The target is an anti-sigma factor antagonist from Chloroflexota.

Target sequence: MEIKTKQLKRVDIIELYGRVDSNSAAQLEEAFKAITSEKRFRIVVDMEHLEYISSRGLRALITALKETRRWNRGDVRLCCIPQRIKLDVFDLTGLTPLFKIYSSSVEAVGSF

Starting binder sequence: NEIKKLKKRVILQLAILLADDDDDESDKTIKKLKYKLDKIDGSSGSSSKFKELKNINKQLMKIMEN

All structures and outcomes here are computed by a model, not measured, and real binding may differ.

## R9M, Q13E and L17R

In the binder's first helix, R9 hydrogen-bonds to the backbone of target D91 and L92, Q13 to that of T93, and L17's backbone to target R59. What do R9M, Q13E and L17R do together?

The variant is predicted to bind far worse than the starting design, which remains the current lead. The model cannot place it reliably. Methionine and glutamate lack the old side chains' hydrogen-bond donors, a plausible cause, though no edit is tested alone.

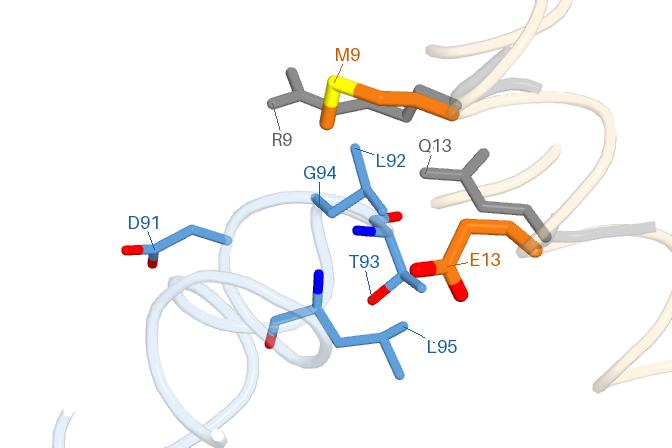
R9M and Q13E laid onto the earlier pose by target D91 to L95, with old side chains gray, new ones orange and target residues blue. Here and below, any dashes link polar atoms that lie close in one sampled model; some don't hold up in repeat predictions, and the text doesn't count them.

## L18M, S26H and M64F

Binder L18 grazes target R59, S26 has no lasting contact, and M64, in the third helix, rests against target I62, L95 and L98. How does a variant with L18M, S26H and M64F fare?

The modelled interface improves, and this becomes the current lead. F64 meets the same hydrophobic patch, M18 still grazes R59, and H26 brushes target K66. The salt bridge to R59 passes from binder D22 to D24. An aromatic ring may fill the patch better than methionine, but the credit cannot be separated.

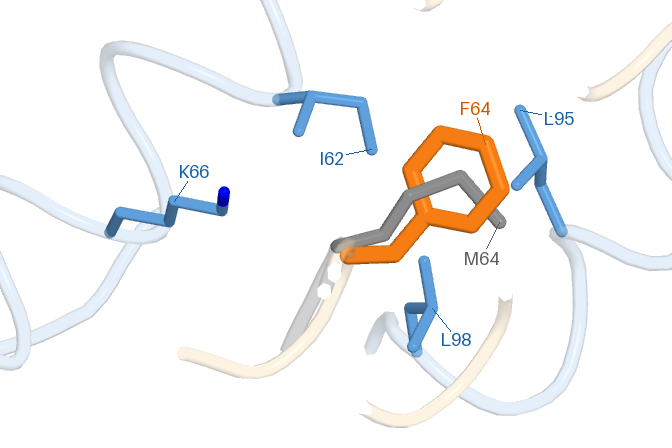
M64F beside target I62, K66, L95 and L98.

## D22W, H26W and E65S

Binder loop residue D22 now has no stable contact, H26 brushes target K66, and E65 lies against target L98. What follows from D22W, H26W and E65S?

The modelled interaction gets much weaker. Neither tryptophan finds a steady partner, S65 hardly reaches L98, and binder D24 loses its salt bridge to R59. Bulky rings may disturb the loop while the short serine leaves L98 less covered.

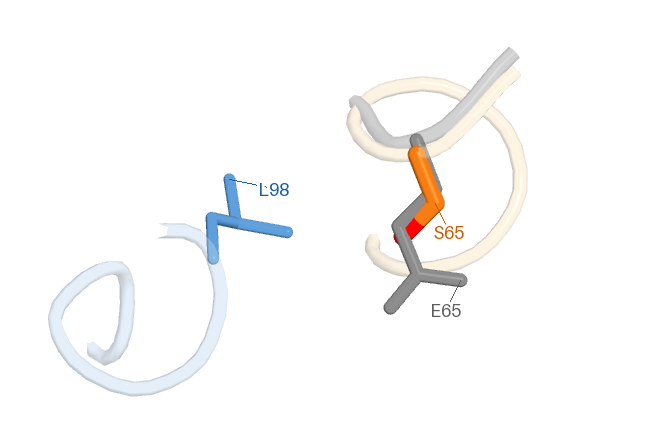
E65S beside target L98.

## I16R

Binder I16, in the first helix, nestles among target S55, L58, R59 and T93. What happens with I16R?

This single edit is predicted to be very harmful, and no dependable pose emerges. Arginine probably forces a long, charged side chain into a partly hydrophobic site, next to the target's positive R59.

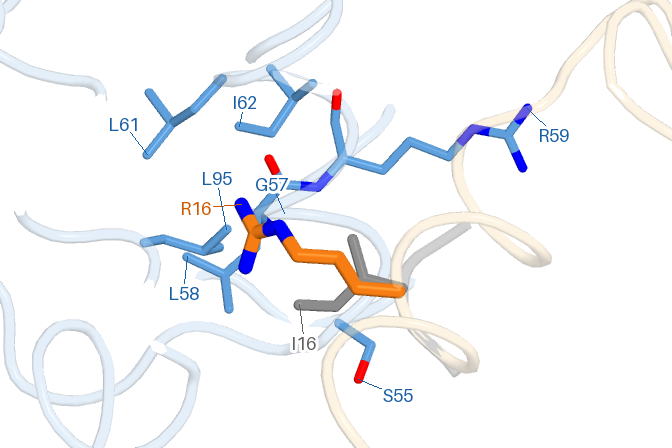
I16R laid onto the earlier pose, with target residues including S55, L58, R59 and I62.

## I63V

Binder I63, in the third helix, hydrogen-bonds through its backbone to target K66. Does I63V matter?

The edit is predicted to be harmless but no help, so the current lead stays. V63 makes the same bond, as one might expect of a contact that does not use the side chain.

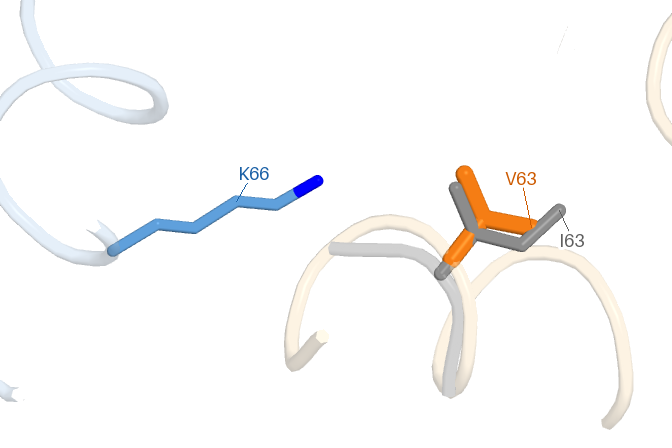
I63V beside target K66.

## E65R

Binder E65 leans on target L98. What does reversing its charge with E65R do?

The variant is more likely to bind, by the model, and becomes the current lead. R65 also leans on L98 and gains no salt bridge, so the contacts do not explain the gain. Arginine's longer hydrocarbon stem may cover the leucine better.

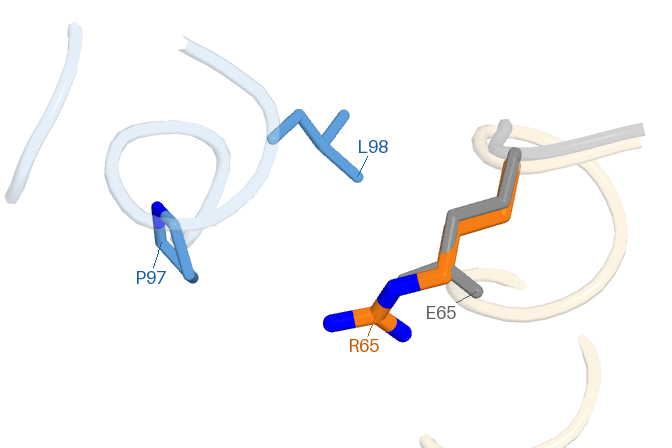
E65R beside target P97 and L98.

## D20E, F64L and N66V

Binder D20 sits near the similarly charged target E29, F64 covers target I62, L95 and L98, and the terminal N66 skims target K66. What is the effect of D20E, F64L and N66V?

The modelled interface deteriorates sharply, leaving no trustworthy pose. Leucine may fill the patch less well, and glutamate could carry its charge closer to E29. The edit at the chain's end may contribute too.

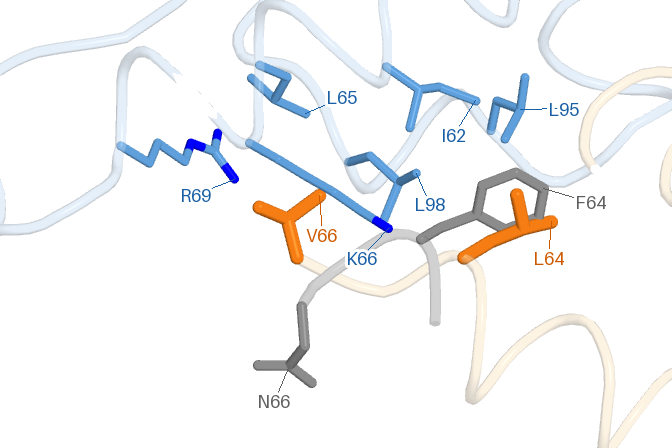
F64L and N66V, with target residues including I62, K66, L95 and L98.

## A15Q, A19S and D22E

Binder A15 grazes target S55. In the loop, A19 rests on target S55 and R56, with a backbone hydrogen bond to R56, and D22 lies near target E29. How do A15Q, A19S and D22E compare with the current lead?

The variant is predicted to bind better, and all three edits carry forward. Q15 still grazes S55, S19 keeps the packing but loses the backbone bond, and E22 remains near E29. Polar side chains may suit this polar edge of the site, but the contacts offer no clear explanation.

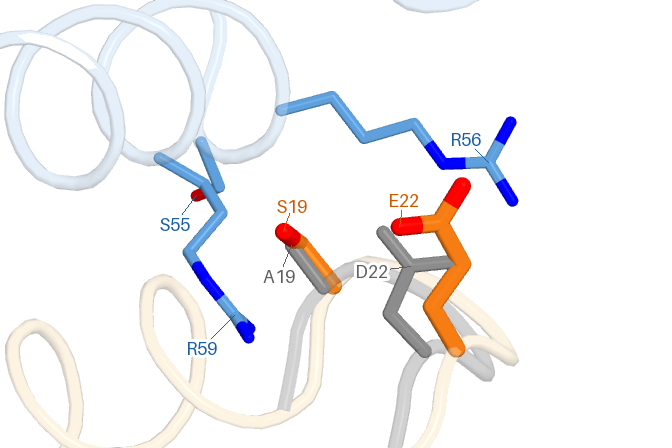
A19S and D22E beside target S55, R56 and R59.

## L17Y, D20V and M61L

Binder L17 bonds through its backbone to target R59, D20 lies near target E29, and M61 touches target L98. What comes of L17Y, D20V and M61L?

By the model, the variant is much less likely to bind. Y17 keeps its bond and adds packing on R59, V20 rests on R56 and R59, and L61 still meets L98. However, binder R9 loses its hydrogen bonds to target D91 and L92. The new packing may shift the first helix at the expense of that anchor.

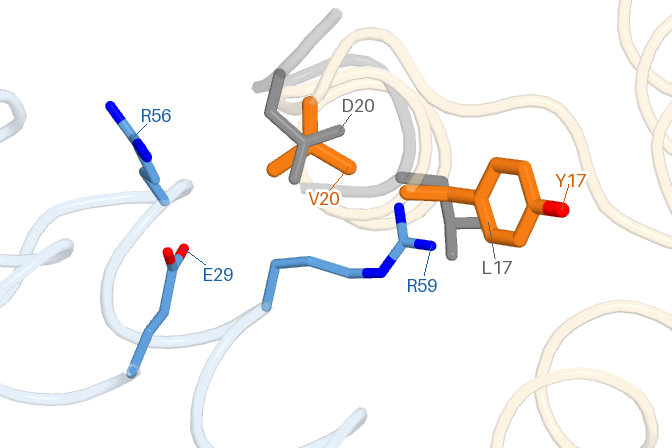
D20V and L17Y beside target E29, R56 and R59.

## L6M, D20T and K58S

Binder L6 and K58, in the first and third helices, have no lasting target contact, while D20 is close to target E29. What changes with L6M, D20T and K58S?

The modelled interaction stays about as strong, and the edits are not kept. M6 and S58 remain out of contact, T20 lightly touches target R56 and R59, and binder M61 gains contact with target G94. These shifts appear too minor to matter.

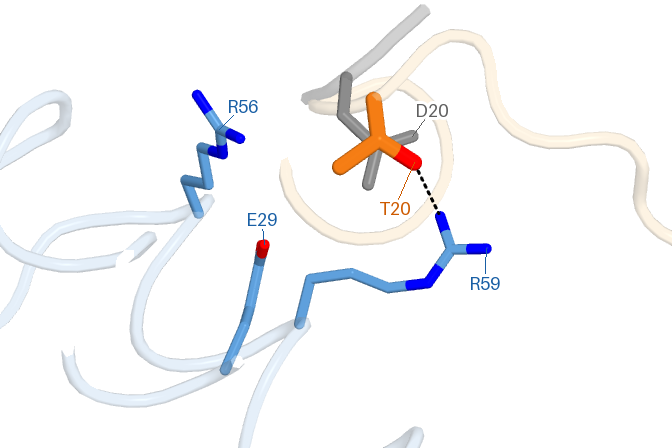
D20T beside target E29, R56 and R59.

## Q13M, M18A and F64I

Binder Q13 bonds to the backbone of target T93, M18 grazes target R59, and F64 sits on the hydrophobic patch. What is the result of Q13M, M18A and F64I?

The set is predicted to be severely harmful, and the binder's placement becomes uncertain. Methionine cannot replace glutamine's hydrogen bond, and isoleucine is smaller and differently shaped than phenylalanine. Either could account for the drop.

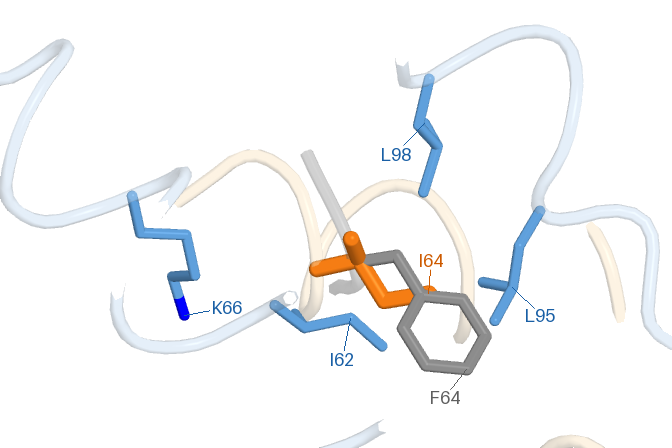
F64I beside target I62, K66, L95 and L98.

## K8F, Q13Y and N66Q

Binder K8 lies against target L92, Q13 bonds to target T93, and N66 skims target K66. Where do K8F, Q13Y and N66Q lead?

The variant is predicted to bind much worse, with no convincing pose. Tyrosine can donate a hydrogen bond, but its rigid ring probably cannot reproduce glutamine's geometry. The other edits may share the blame.

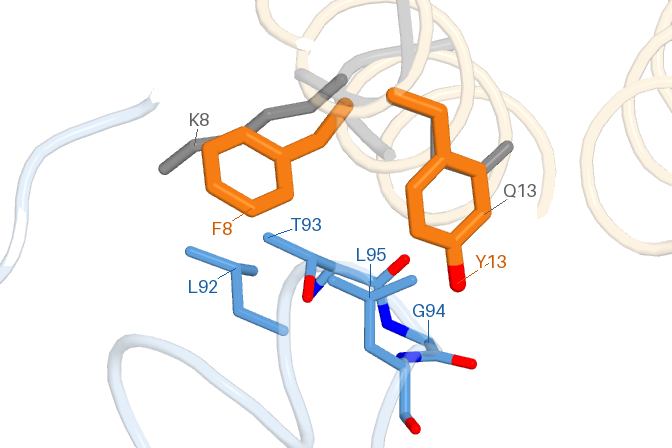
Q13Y and K8F laid onto the earlier pose by target L92, T93, G94 and L95.

## Q15I, F64G and R65E

Binder Q15 grazes target S55, F64 covers target I62, L95 and L98, and R65 also meets L98. How does the model treat Q15I, F64G and R65E?

The modelled interaction gets far weaker, and no reliable pose remains. Glycine removes the side chain from the patch and tends to destabilize helices, while R65E undoes an edit predicted to help. Both are likely contributors, and Q15I's share is unknown.

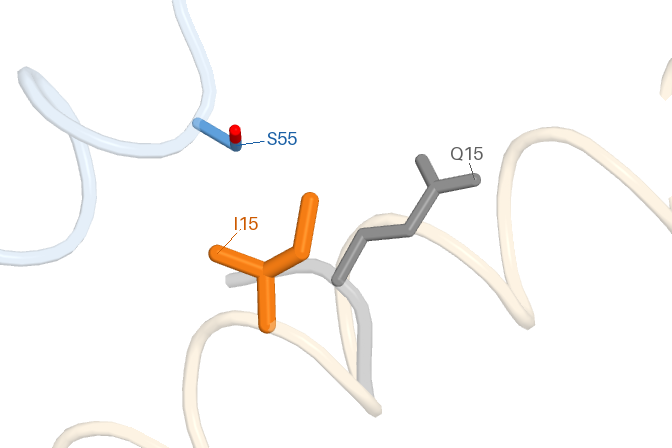
Q15I beside target S55.

## D20T

Binder D20 still places its negative charge near target E29. What does D20T do by itself?

Predicted binding is essentially unchanged, so the current lead stands. T20 just reaches target R59, and binder K8 loses its contact with target L92. The repulsion from E29 may be mild, or its relief may be offset by that loss.

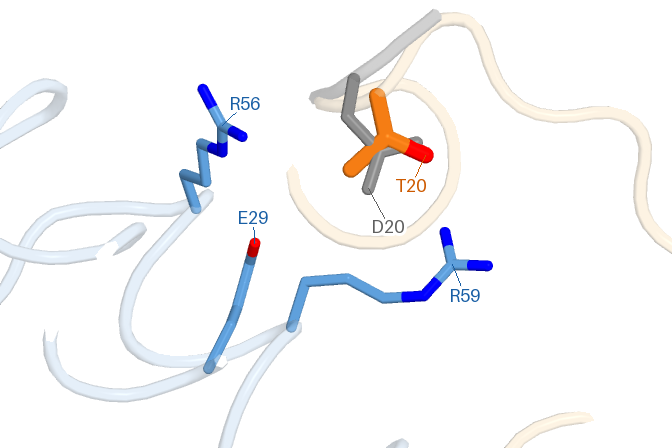
D20T on its own, near target E29, R56 and R59.

## N66F

The binder's last residue, N66, only skims target K66. What about N66F?

The modelled interface deteriorates greatly. F66 makes no more contact than asparagine did, while far along the chain binder L17 loses its bond to target R59 and S19 loses its packing on target S55 and R56. The ring may alter how the whole binder sits, though the local contacts do not show how.

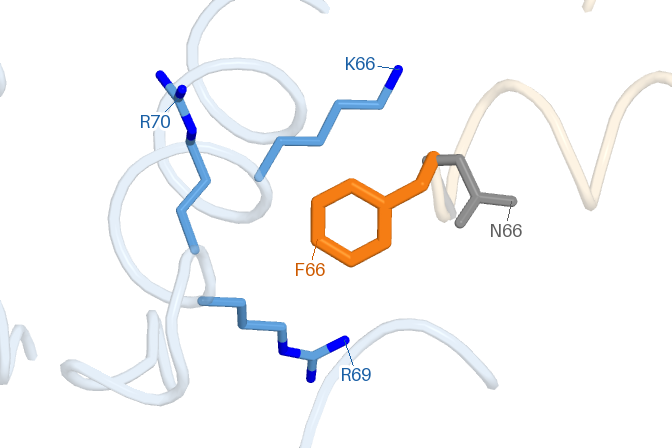
N66F beside target K66, R69 and R70.

## Y35K

Binder Y35, in the second helix, has no steady contact with the target. What does Y35K change?

The edit is predicted to be neutral and is not kept. K35 also makes no lasting contact, which probably explains the indifference.

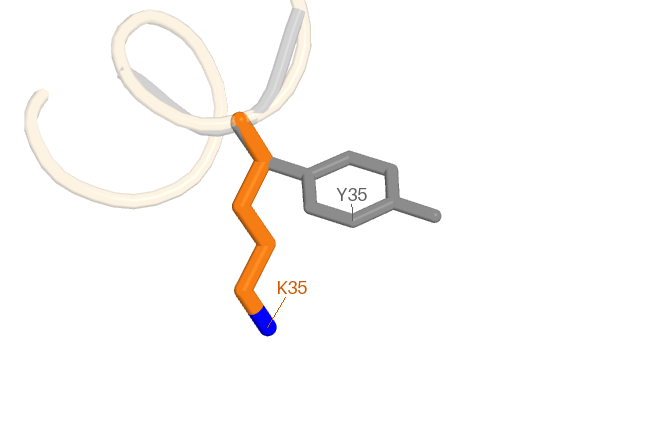
Y35K, with no target residue close enough to draw.

## What the predictions favor

The best design carries A15Q, L18M, A19S, D22E, S26H, M64F and E65R. It has a confidently modelled interface and is predicted to bind far better than the start.

Final binder sequence: NEIKKLKKRVILQLQILMSDDEDDEHDKTIKKLKYKLDKIDGSSGSSSKFKELKNINKQLMKIFRN

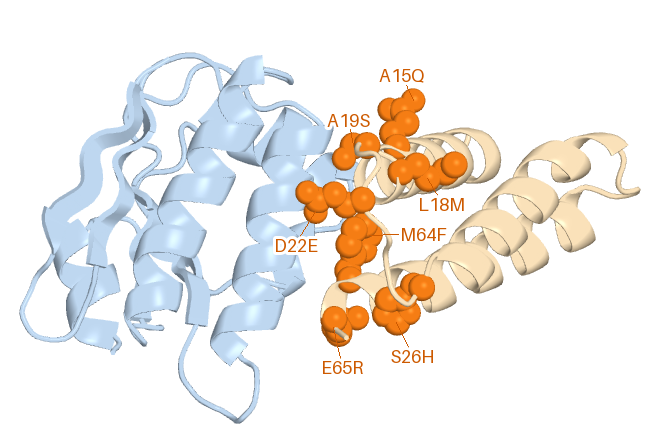
The final complex, with the target pale blue, the binder pale orange and side chains that differ from the start as orange spheres.

In the binder's first helix, the predictions favor hydrogen-bond donors, R9 and Q13, facing the backbone of target D91 to T93, with nonpolar L12 and I16 packed alongside. In the third helix, they favor F64 on target I62, L95 and L98, with M61 and R65 also against L98. The evidence for R9, Q13 and F64 comes only from combined edits, whereas I16 and R65 are tested alone.

The loop in the best design offers small, polar S19 to target S55 and R56, and acidic D24 to R59. Binder positions 20, 35 and 63 tolerate threonine, lysine and valine respectively, without predicted gain.

The predictions argue against arginine at binder position 16 and phenylalanine at 66. Less directly, they warn against replacing R9 or Q13, shrinking F64, or putting tryptophans in the loop.